# Side-chain swaps in a nanobody against a GIY-YIG domain-containing protein

The target was a GIY-YIG domain-containing protein from a Poribacteria bacterium.

Target sequence: MSKIEDFAFYGVTGHQYIFQVYPIGTEFKDIGGVYIFSRREINSQGSGTHNLLYIGQSISFPRRLTRLHDKWNSVFRNGGNCVCVYSDLNDGNRNKIEEDLIRKYQPPLNKRFE

Starting nanobody, numbered sequentially along the chain: QVQLQESGGGLVMTGGSLRLSCAVSGRTVSNYDTAWFRQAPGKEREFVSGMYGISGITYSADSVKDRFTISRDKTKNTVYLQMNSLKPEDTAVYYCAARPGNFAGSNRAVSGYNYWGQGTQVTVSS

Structure prediction before any mutation:
């Protein structure tokens, strides 16, 4: 599916990360990075806004999505419609970026009981 | 449901100071990004100063960044705008705004915020 937009998310450190936004169900190449499931809405100014529902990271997006089947159902129940991706091949970077974003946004589906 | 109530507005002379308060009820202030906006007669509502809920990092419009300071008191669940060196062009209705911490949108646009107070008038006389 086609990219919807580029969107800036900020971590608790203040660091900016430019994500690529796609519809949920987009098939990705075997690439790794940080991903965000969100409910995206268009505001009255025509701009996208996001309610972040879940933040994760993976060395392979196609493999991780299968492992997240139950989270997909929870994402849809909460009105999720987008997956935002930030490609990064370095394991340490992915973990640091994921933590930075989770601490900032504290998405509801990232609760410790997951 | 989060509710916002501004207070502390009034008439002040040029060069004076004023502190606005925004009482937050229904939810904990630290779970929300908060901001102050203002609207002068005949103008669009414009961004003044904002603060991320979790980190507490602040950001302000260039026109006020060395005169106005956003802060909060978590114990009182209240957000403040300290306004120093006031000028006649600061005359406006000031609005408190909020959004959930997991919401992302423009930091400096009205459309970036979900919840709004009713506003408090600030009038700066010569």
């Amino acid at each position: 599916m086609s990219k919807i937009e580029d969107f800036a998310f900020y971590g608790v450190t203040g660091h900016q990360y430019i994500f690529q936004v796609y519809p949920i169900g987009t098939e990705f190449k075997d690439i790794g990075g940080v991903y965000i499931f969100s409910r995206r809405e268009i505001n009255s100014q025509g701009s996208g806004t996001h309610n972040l529902l879940y933040i994760g990271q993976s060395i392979s997006f196609p493999r991780r999505l299968t492992r997240l089947h139950d989270k997909w159902n929870s994402v849809f129940r909460n009105g999720g419609n987008c997956v935002c991706v930030y490609s990064d091949l370095n394991d340490g970077n992915r973990n640091k970026i994921e933590e930075d974003l989770i601490r900032k946004y504290q998405p509801p589906l990232n609760k410790r009981f997951e | 449901q989060v509710q916002l109530q501004e207070s502390g507005g009034g008439l002040v002379m040029t060069g004076g100071s004023l502190r606005l308060s925004c009482a937050v009820s229904g939810r904990t202030v630290s779970n929300y990004d908060t901001a102050w906006f203002r609207q002068a007669p005949g103008k669009e509502r414009e961004f003044v100063s904002g603060m991320y809920g979790i980190s507490g990092i602040t950001y302000s419009a260039d026109s006020v960044k060395d005169r106005f300071t956003i802060s909060r008191d978590k114990t009182k669940n209240t957000v403040y705008l300290q306004m120093n060196s006031l000028k006649p062009e600061d005359t406006a209705v000031y609005y408190c705004a909020a959004r959930p911490g997991n919401f992302a949108g423009s930091n400096r646009a009205v459309s970036g915020y979900n919840y709004w107070g009713q506003g408090t008038q600030v009038t700066v006389s010569s």

Every structure and binding outcome described here was predicted by computation, and none was measured.

1. The first candidate carried G101F in CDR3, and its predicted interaction was far weaker than that of the starting design, the initial reference. Binder G101 had only grazed target K104 and Y105, at the end of a helix. With phenylalanine there, the model could not place the nanobody reliably. The rigid ring may have been hard to accommodate beside the helix, and the swap was dropped.

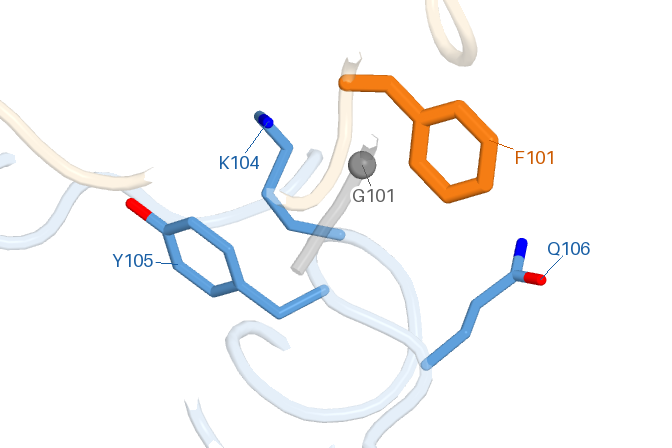
G101F beside target K104, Y105 and Q106, with the old side chain gray, the new one orange and target residues blue. Throughout, dashed lines are the polar contacts of just the one model drawn; the text follows the consensus of the predictions, so the two can differ.

2. For Y52F in CDR2 with G105L in CDR3, predicted affinity fell sharply. Binder Y52 had rested against target K104, while binder G105 had lightly brushed target F7 and T49. The candidate had no dependable bound arrangement to inspect. Either losing the tyrosine hydroxyl or replacing glycine with a bulky leucine could have been responsible, and neither swap was kept.

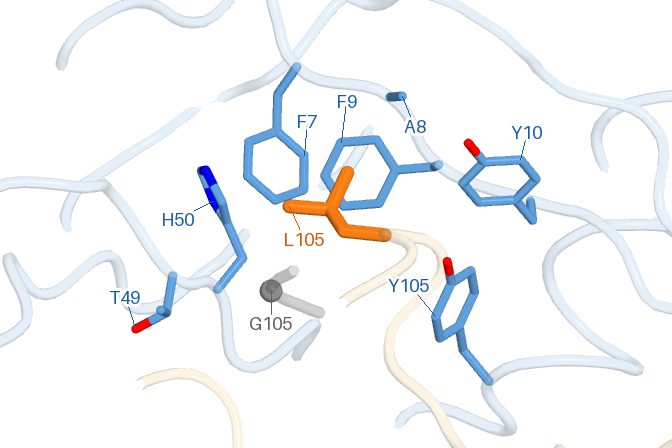
G105L, overlaid on the earlier design's pose, among target residues including F7, F9, T49 and H50.

3. According to the model, D33V in CDR1 together with Y52F likely diminished binding greatly. Both binder positions had engaged target K104, D33 through a salt bridge and Y52 through packing, and no trustworthy complex emerged after the swaps. Valine cannot pair with a lysine's charge, which offered one explanation, although its effect could not be separated from that of Y52F.

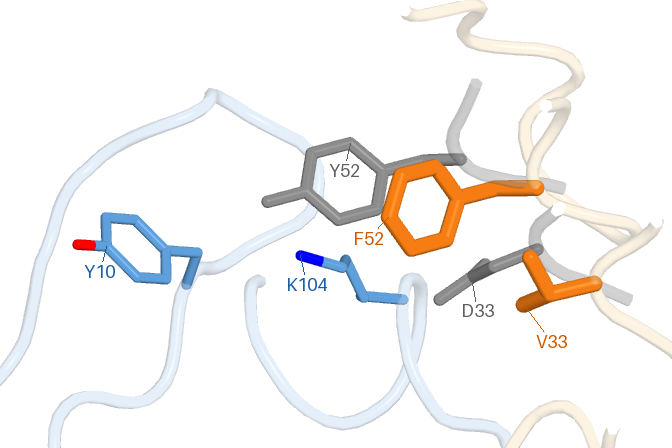
D33V and Y52F with target Y10 and K104.

4. When I57T in CDR2 and G105L were applied, binding was expected to weaken severely. Binder I57 had only skimmed target V12, T13 and G14, and the new residues could not be positioned with confidence. A second poor result involving G105L cast suspicion on leucine near target F7 and T49, without isolating it. The starting design remained the reference.

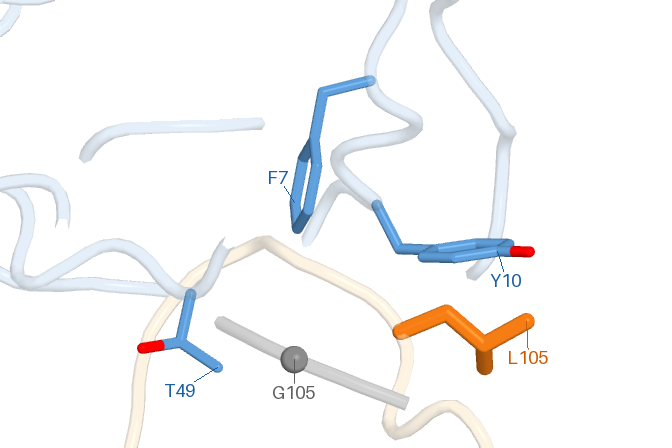
G105L, superimposed on the earlier design's pose, with target F7, Y10 and T49.

5. Per the model, F103R and S111E, both in CDR3, probably boosted affinity. Binder F103 had simply packed against target T49. Arginine preserved that packing and added a salt bridge to target E41 and a hydrogen bond to target N51, suggesting that this polar patch suited a long, positive side chain. Binder S111 had packed and hydrogen-bonded with target N43, whereas glutamate bonded to the backbone and side chain of target S44. Nearby, binder A104 gained packing against target Y105, and binder S106 gained hydrogen bonds to target N43 and T49. The swaps shared the credit, and both entered the new reference.

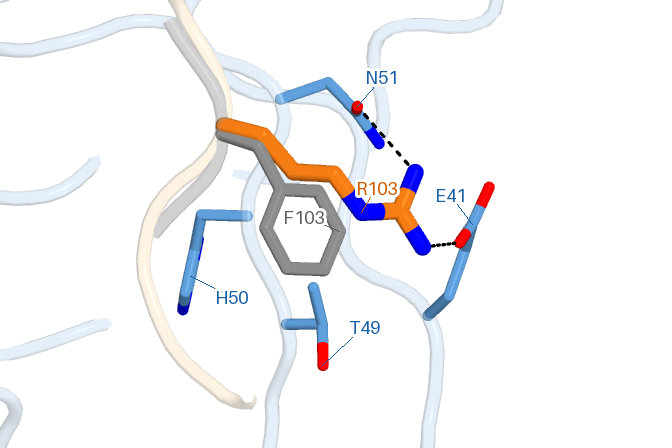
F103R with target E41, T49, H50 and N51.

6. The next swap evaluated was Y52T, and the candidate was predicted to bind about as tightly as the reference. Threonine lay against target K104 just as tyrosine had, so this contact apparently did not require an aromatic ring. With no clear gain, Y52 stayed.

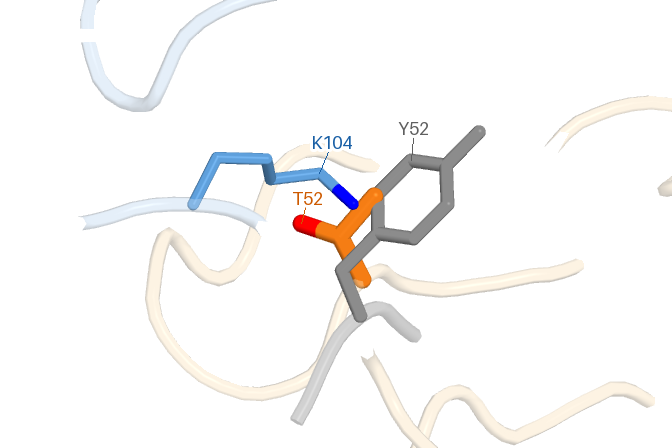
Y52T next to target K104.

7. The candidate combining Y52K and R103H lost a great deal of predicted binding strength, and its placement was uncertain. Histidine is shorter than arginine and mostly uncharged, so it probably could not reproduce the links to target E41 and N51. Lysine at binder position 52 would also have brought a positive charge toward target K104. Either change could have hurt.

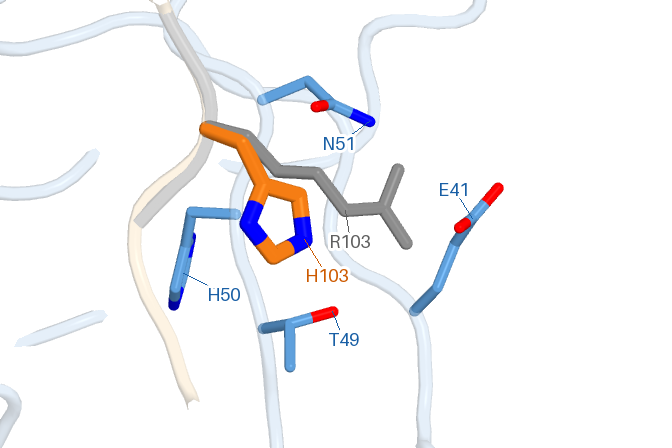
Binder swap R103H with target E41, T49, H50 and N51.

8. For Y52T with N102T in CDR3, predicted affinity was compromised. Binder T52 still leaned on target K104. Binder T102 retained the main-chain hydrogen bond with target L52, but lacked asparagine's additional bond to that backbone and its packing against target P108. New packing between binder I57 and target V12 did not compensate. Since Y52T alone had been neutral, the loss pointed to N102T, whose shorter, branched side chain presumably lacked the amide's reach.

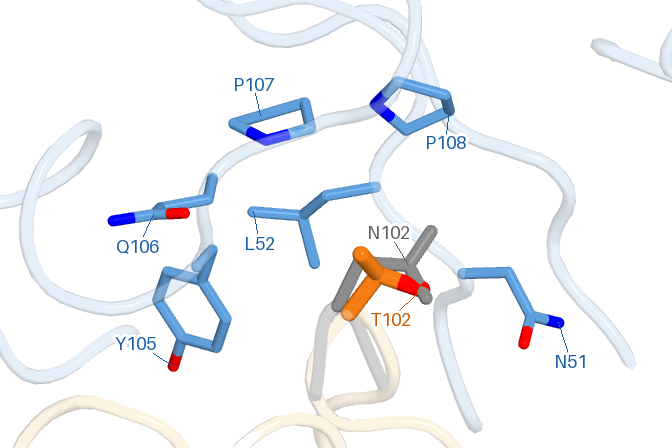
N102T among target residues including N51, L52, Y105 and P108.

9. From what the model showed, Y52N with E111S likely diminished binding by a wide margin, leaving no reliable picture of the complex. Returning binder position 111 to serine removed the carboxylate that had bonded to target S44. The starting design had docked with serine there, however, so any need for an acid may have depended on the other residues present.

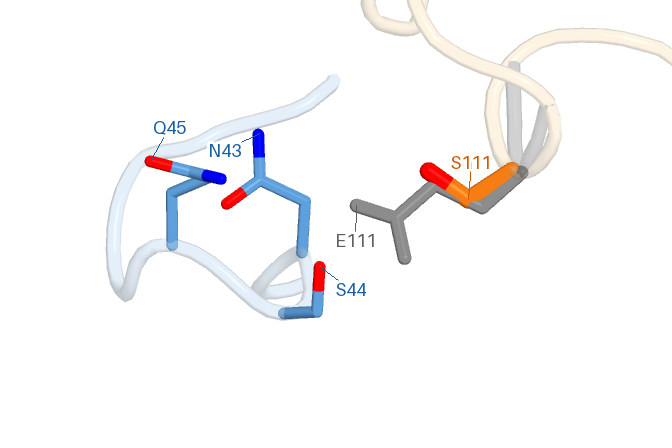
E111S, laid over the earlier design's pose, with target N43, S44 and Q45.

10. When Y52N was paired with E111D, binding was expected to persist roughly unchanged. Binder N52 packed against target K104, while binder D111 maintained the hydrogen bonds to target S44 and also rested on target N43. This candidate differed from the previous one only at position 111, implying that, at least alongside N52, the target loop preferred a carboxylate to a hydroxyl. The reference kept Y52 and E111.

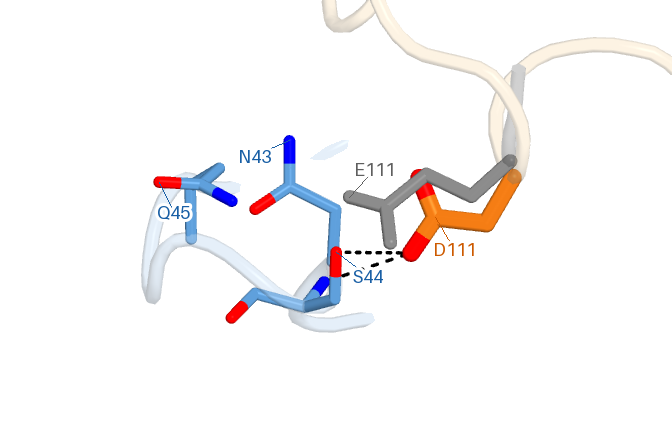
E111D beside target N43, S44 and Q45.

11. G101L and A109E, both in CDR3, probably raised affinity greatly, according to the model. Where glycine had made only glancing contact, binder L101 packed against target Q106. Binder A109 had lacked a steady partner, and E109 merely brushed target Q45. Binder N102 gained packing against target L52 and a main-chain hydrogen bond with target Y105, while binder I54 traded target Q106 for V12. Leucine may have fitted where the larger, stiffer phenylalanine had not, although A109E could also have contributed. This candidate became the reference.

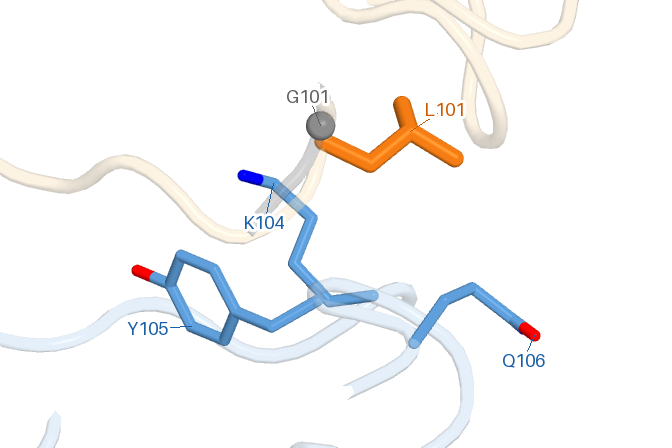
G101L beside target K104, Y105 and Q106.

12. G105Y was evaluated alone and gave a far looser predicted binder than the reference. The glycine had sat just within reach of target F7, G48 and T49. Tyrosine packed against T49, and binder D33 gained a salt bridge to target K104. However, binder R103 lost its packing on target T49, binder N102 its packing on target P108, and binder S106 its hydrogen bond to target N43. The ring seemed to make its contact at its neighbours' expense.

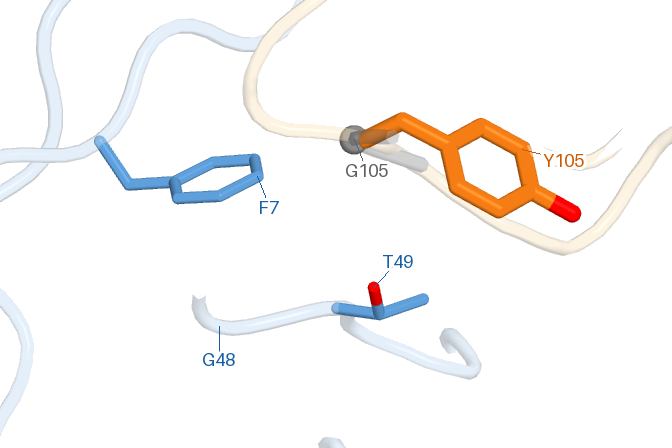
Binder swap G105Y with target F7, G48 and T49.

13. With N102L and R103S, the modelled interaction was much weaker than the reference's, and no convincing bound position was found. Leucine's side chain could not donate asparagine's hydrogen bond to the backbone of target L52. Serine had neither arginine's charge for target E41 nor its length for reaching target N51. Both losses were plausible causes, but their shares were unknown.

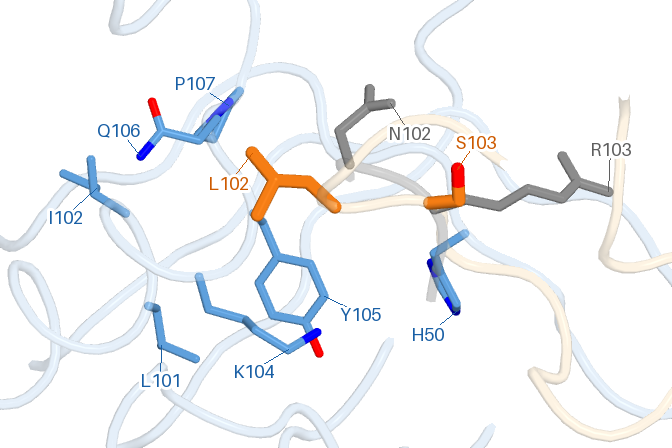
N102L and R103S, overlaid on the earlier design's pose, with target residues including H50, K104, Y105 and Q106.

14. For I54A in CDR2, predicted affinity improved. Isoleucine had packed against target V12, whereas alanine settled against target K104. A smaller side chain may have let CDR2 sit more comfortably by the target helix, where a methyl group could meet the hydrocarbon portion of the lysine. Made alone, this swap could be credited directly, and it joined the reference.

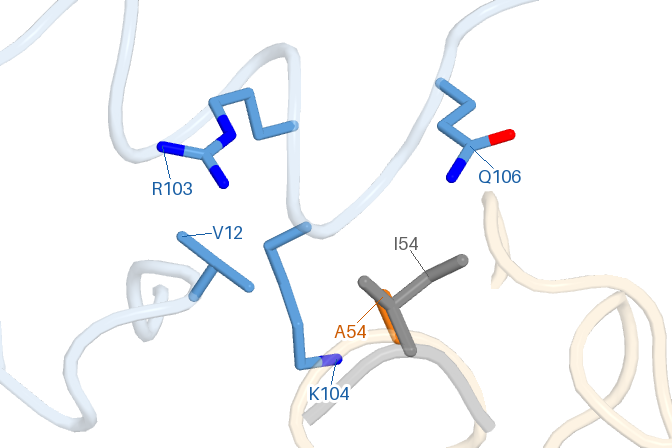
I54A with target V12, R103, K104 and Q106.

15. The model indicated that D33K likely reduced binding severely. In the reference, binder D33 had only slight contact with target K104, and the new lysine just grazed target Y105. Binder A54 lost its packing against target K104, as did binder S55 against target V12. Reversing the charge near a target lysine may have pushed this side of the nanobody away, so D33 was retained.

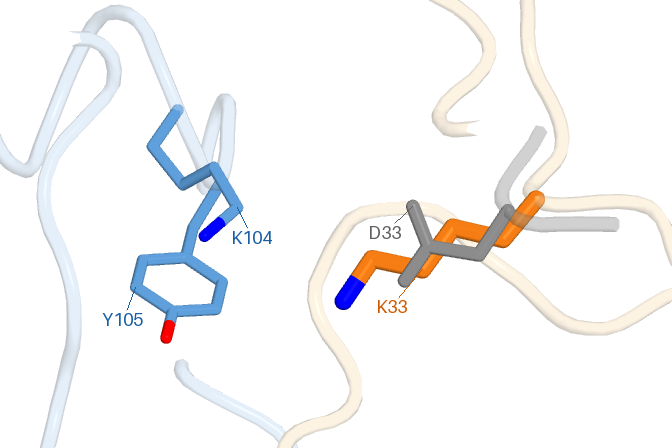
D33K with target K104 and Y105.

16. With G105H and E109L applied, the hold on the target was expected to weaken greatly. Histidine packed against target T49, while leucine gave up glutamate's faint contact with target Q45. Binder R103 shifted its packing from target T49 to N51, and binder N102 and S55 lost packing against target L52 and V12, respectively. New contacts from binder R108 to target Y10 and from binder E111 to target N43 did not offset this. The pattern resembled G105Y, though a cost from E109L could not be excluded.

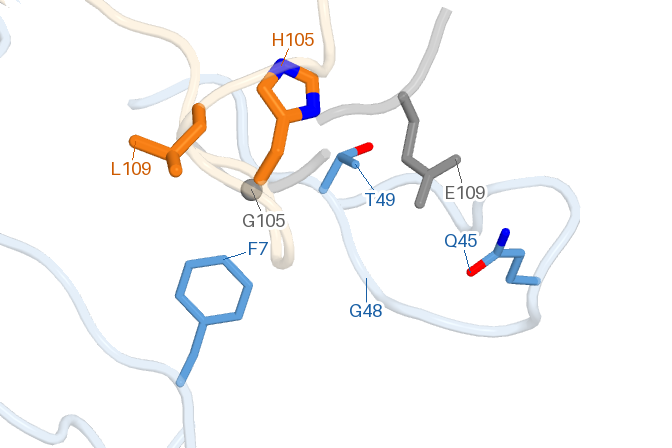
G105H and E109L with target F7, Q45, G48 and T49.

17. Per the model, G105Q probably lowered affinity by a large amount. Glutamine packed and hydrogen-bonded with target T49, but binder S106 lost its hydrogen bonds to target N43 and T49, and binder R103 lost its bond to target N51. Target K104 gained a salt bridge with binder D33 but also lay close to the like charge of binder R99. Even a flexible, polar side chain appeared to disturb the loop here, and glycine stayed.

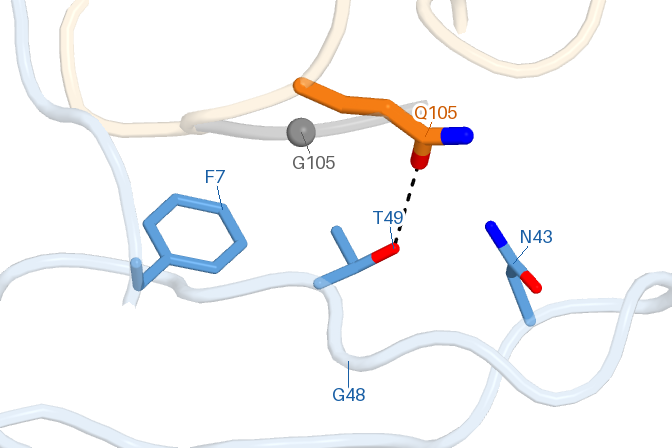
G105Q with target F7, N43, G48 and T49.

The best design overall was candidate 14, which carried I54A, G101L, F103R, A109E and S111E. It was predicted to bind far better than the starting nanobody, with a confidently modelled interface.

Final sequence: QVQLQESGGGLVMTGGSLRLSCAVSGRTVSNYDTAWFRQAPGKEREFVSGMYGASGITYSADSVKDRFTISRDKTKNTVYLQMNSLKPEDTAVYYCAARPLNRAGSNREVEGYNYWGQGTQVTVSS

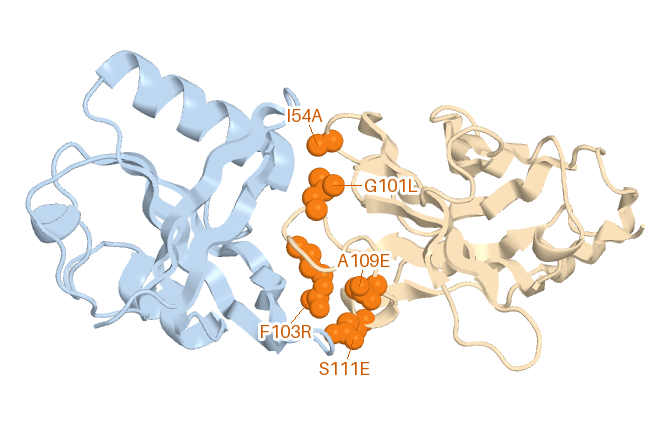
The whole final complex, with the target pale blue, the binder pale orange and side chains that differ from the start as orange spheres.

The predictions favored an interface carried mainly by CDR3, with the backbones of binder N102 and A104 bonded to target strand residues L52 and H50. Asparagine at 102 added a side-chain bond to the target backbone, and alanine at 104 nestled among target F7, F9 and Y105. Around this core, they favored arginine at 103 for target E41 and N51, and an acid of either length at 111 for target S44. Binder S106 supplied a small hydrogen-bonding group for target N43 and T49. Leucine at 101, against target Y105 and Q106, was favored jointly with glutamate at 109.

Near target K104, the predictions preferred a small alanine at binder position 54 and tolerated tyrosine, threonine or asparagine at 52. They argued against lysine at binder position 33, phenylalanine at 101, and giving up the amide at 102 or the arginine at 103. Most consistently, they favored glycine at binder position 105: every candidate that replaced it fared far worse, even when the new side chain made target contacts of its own.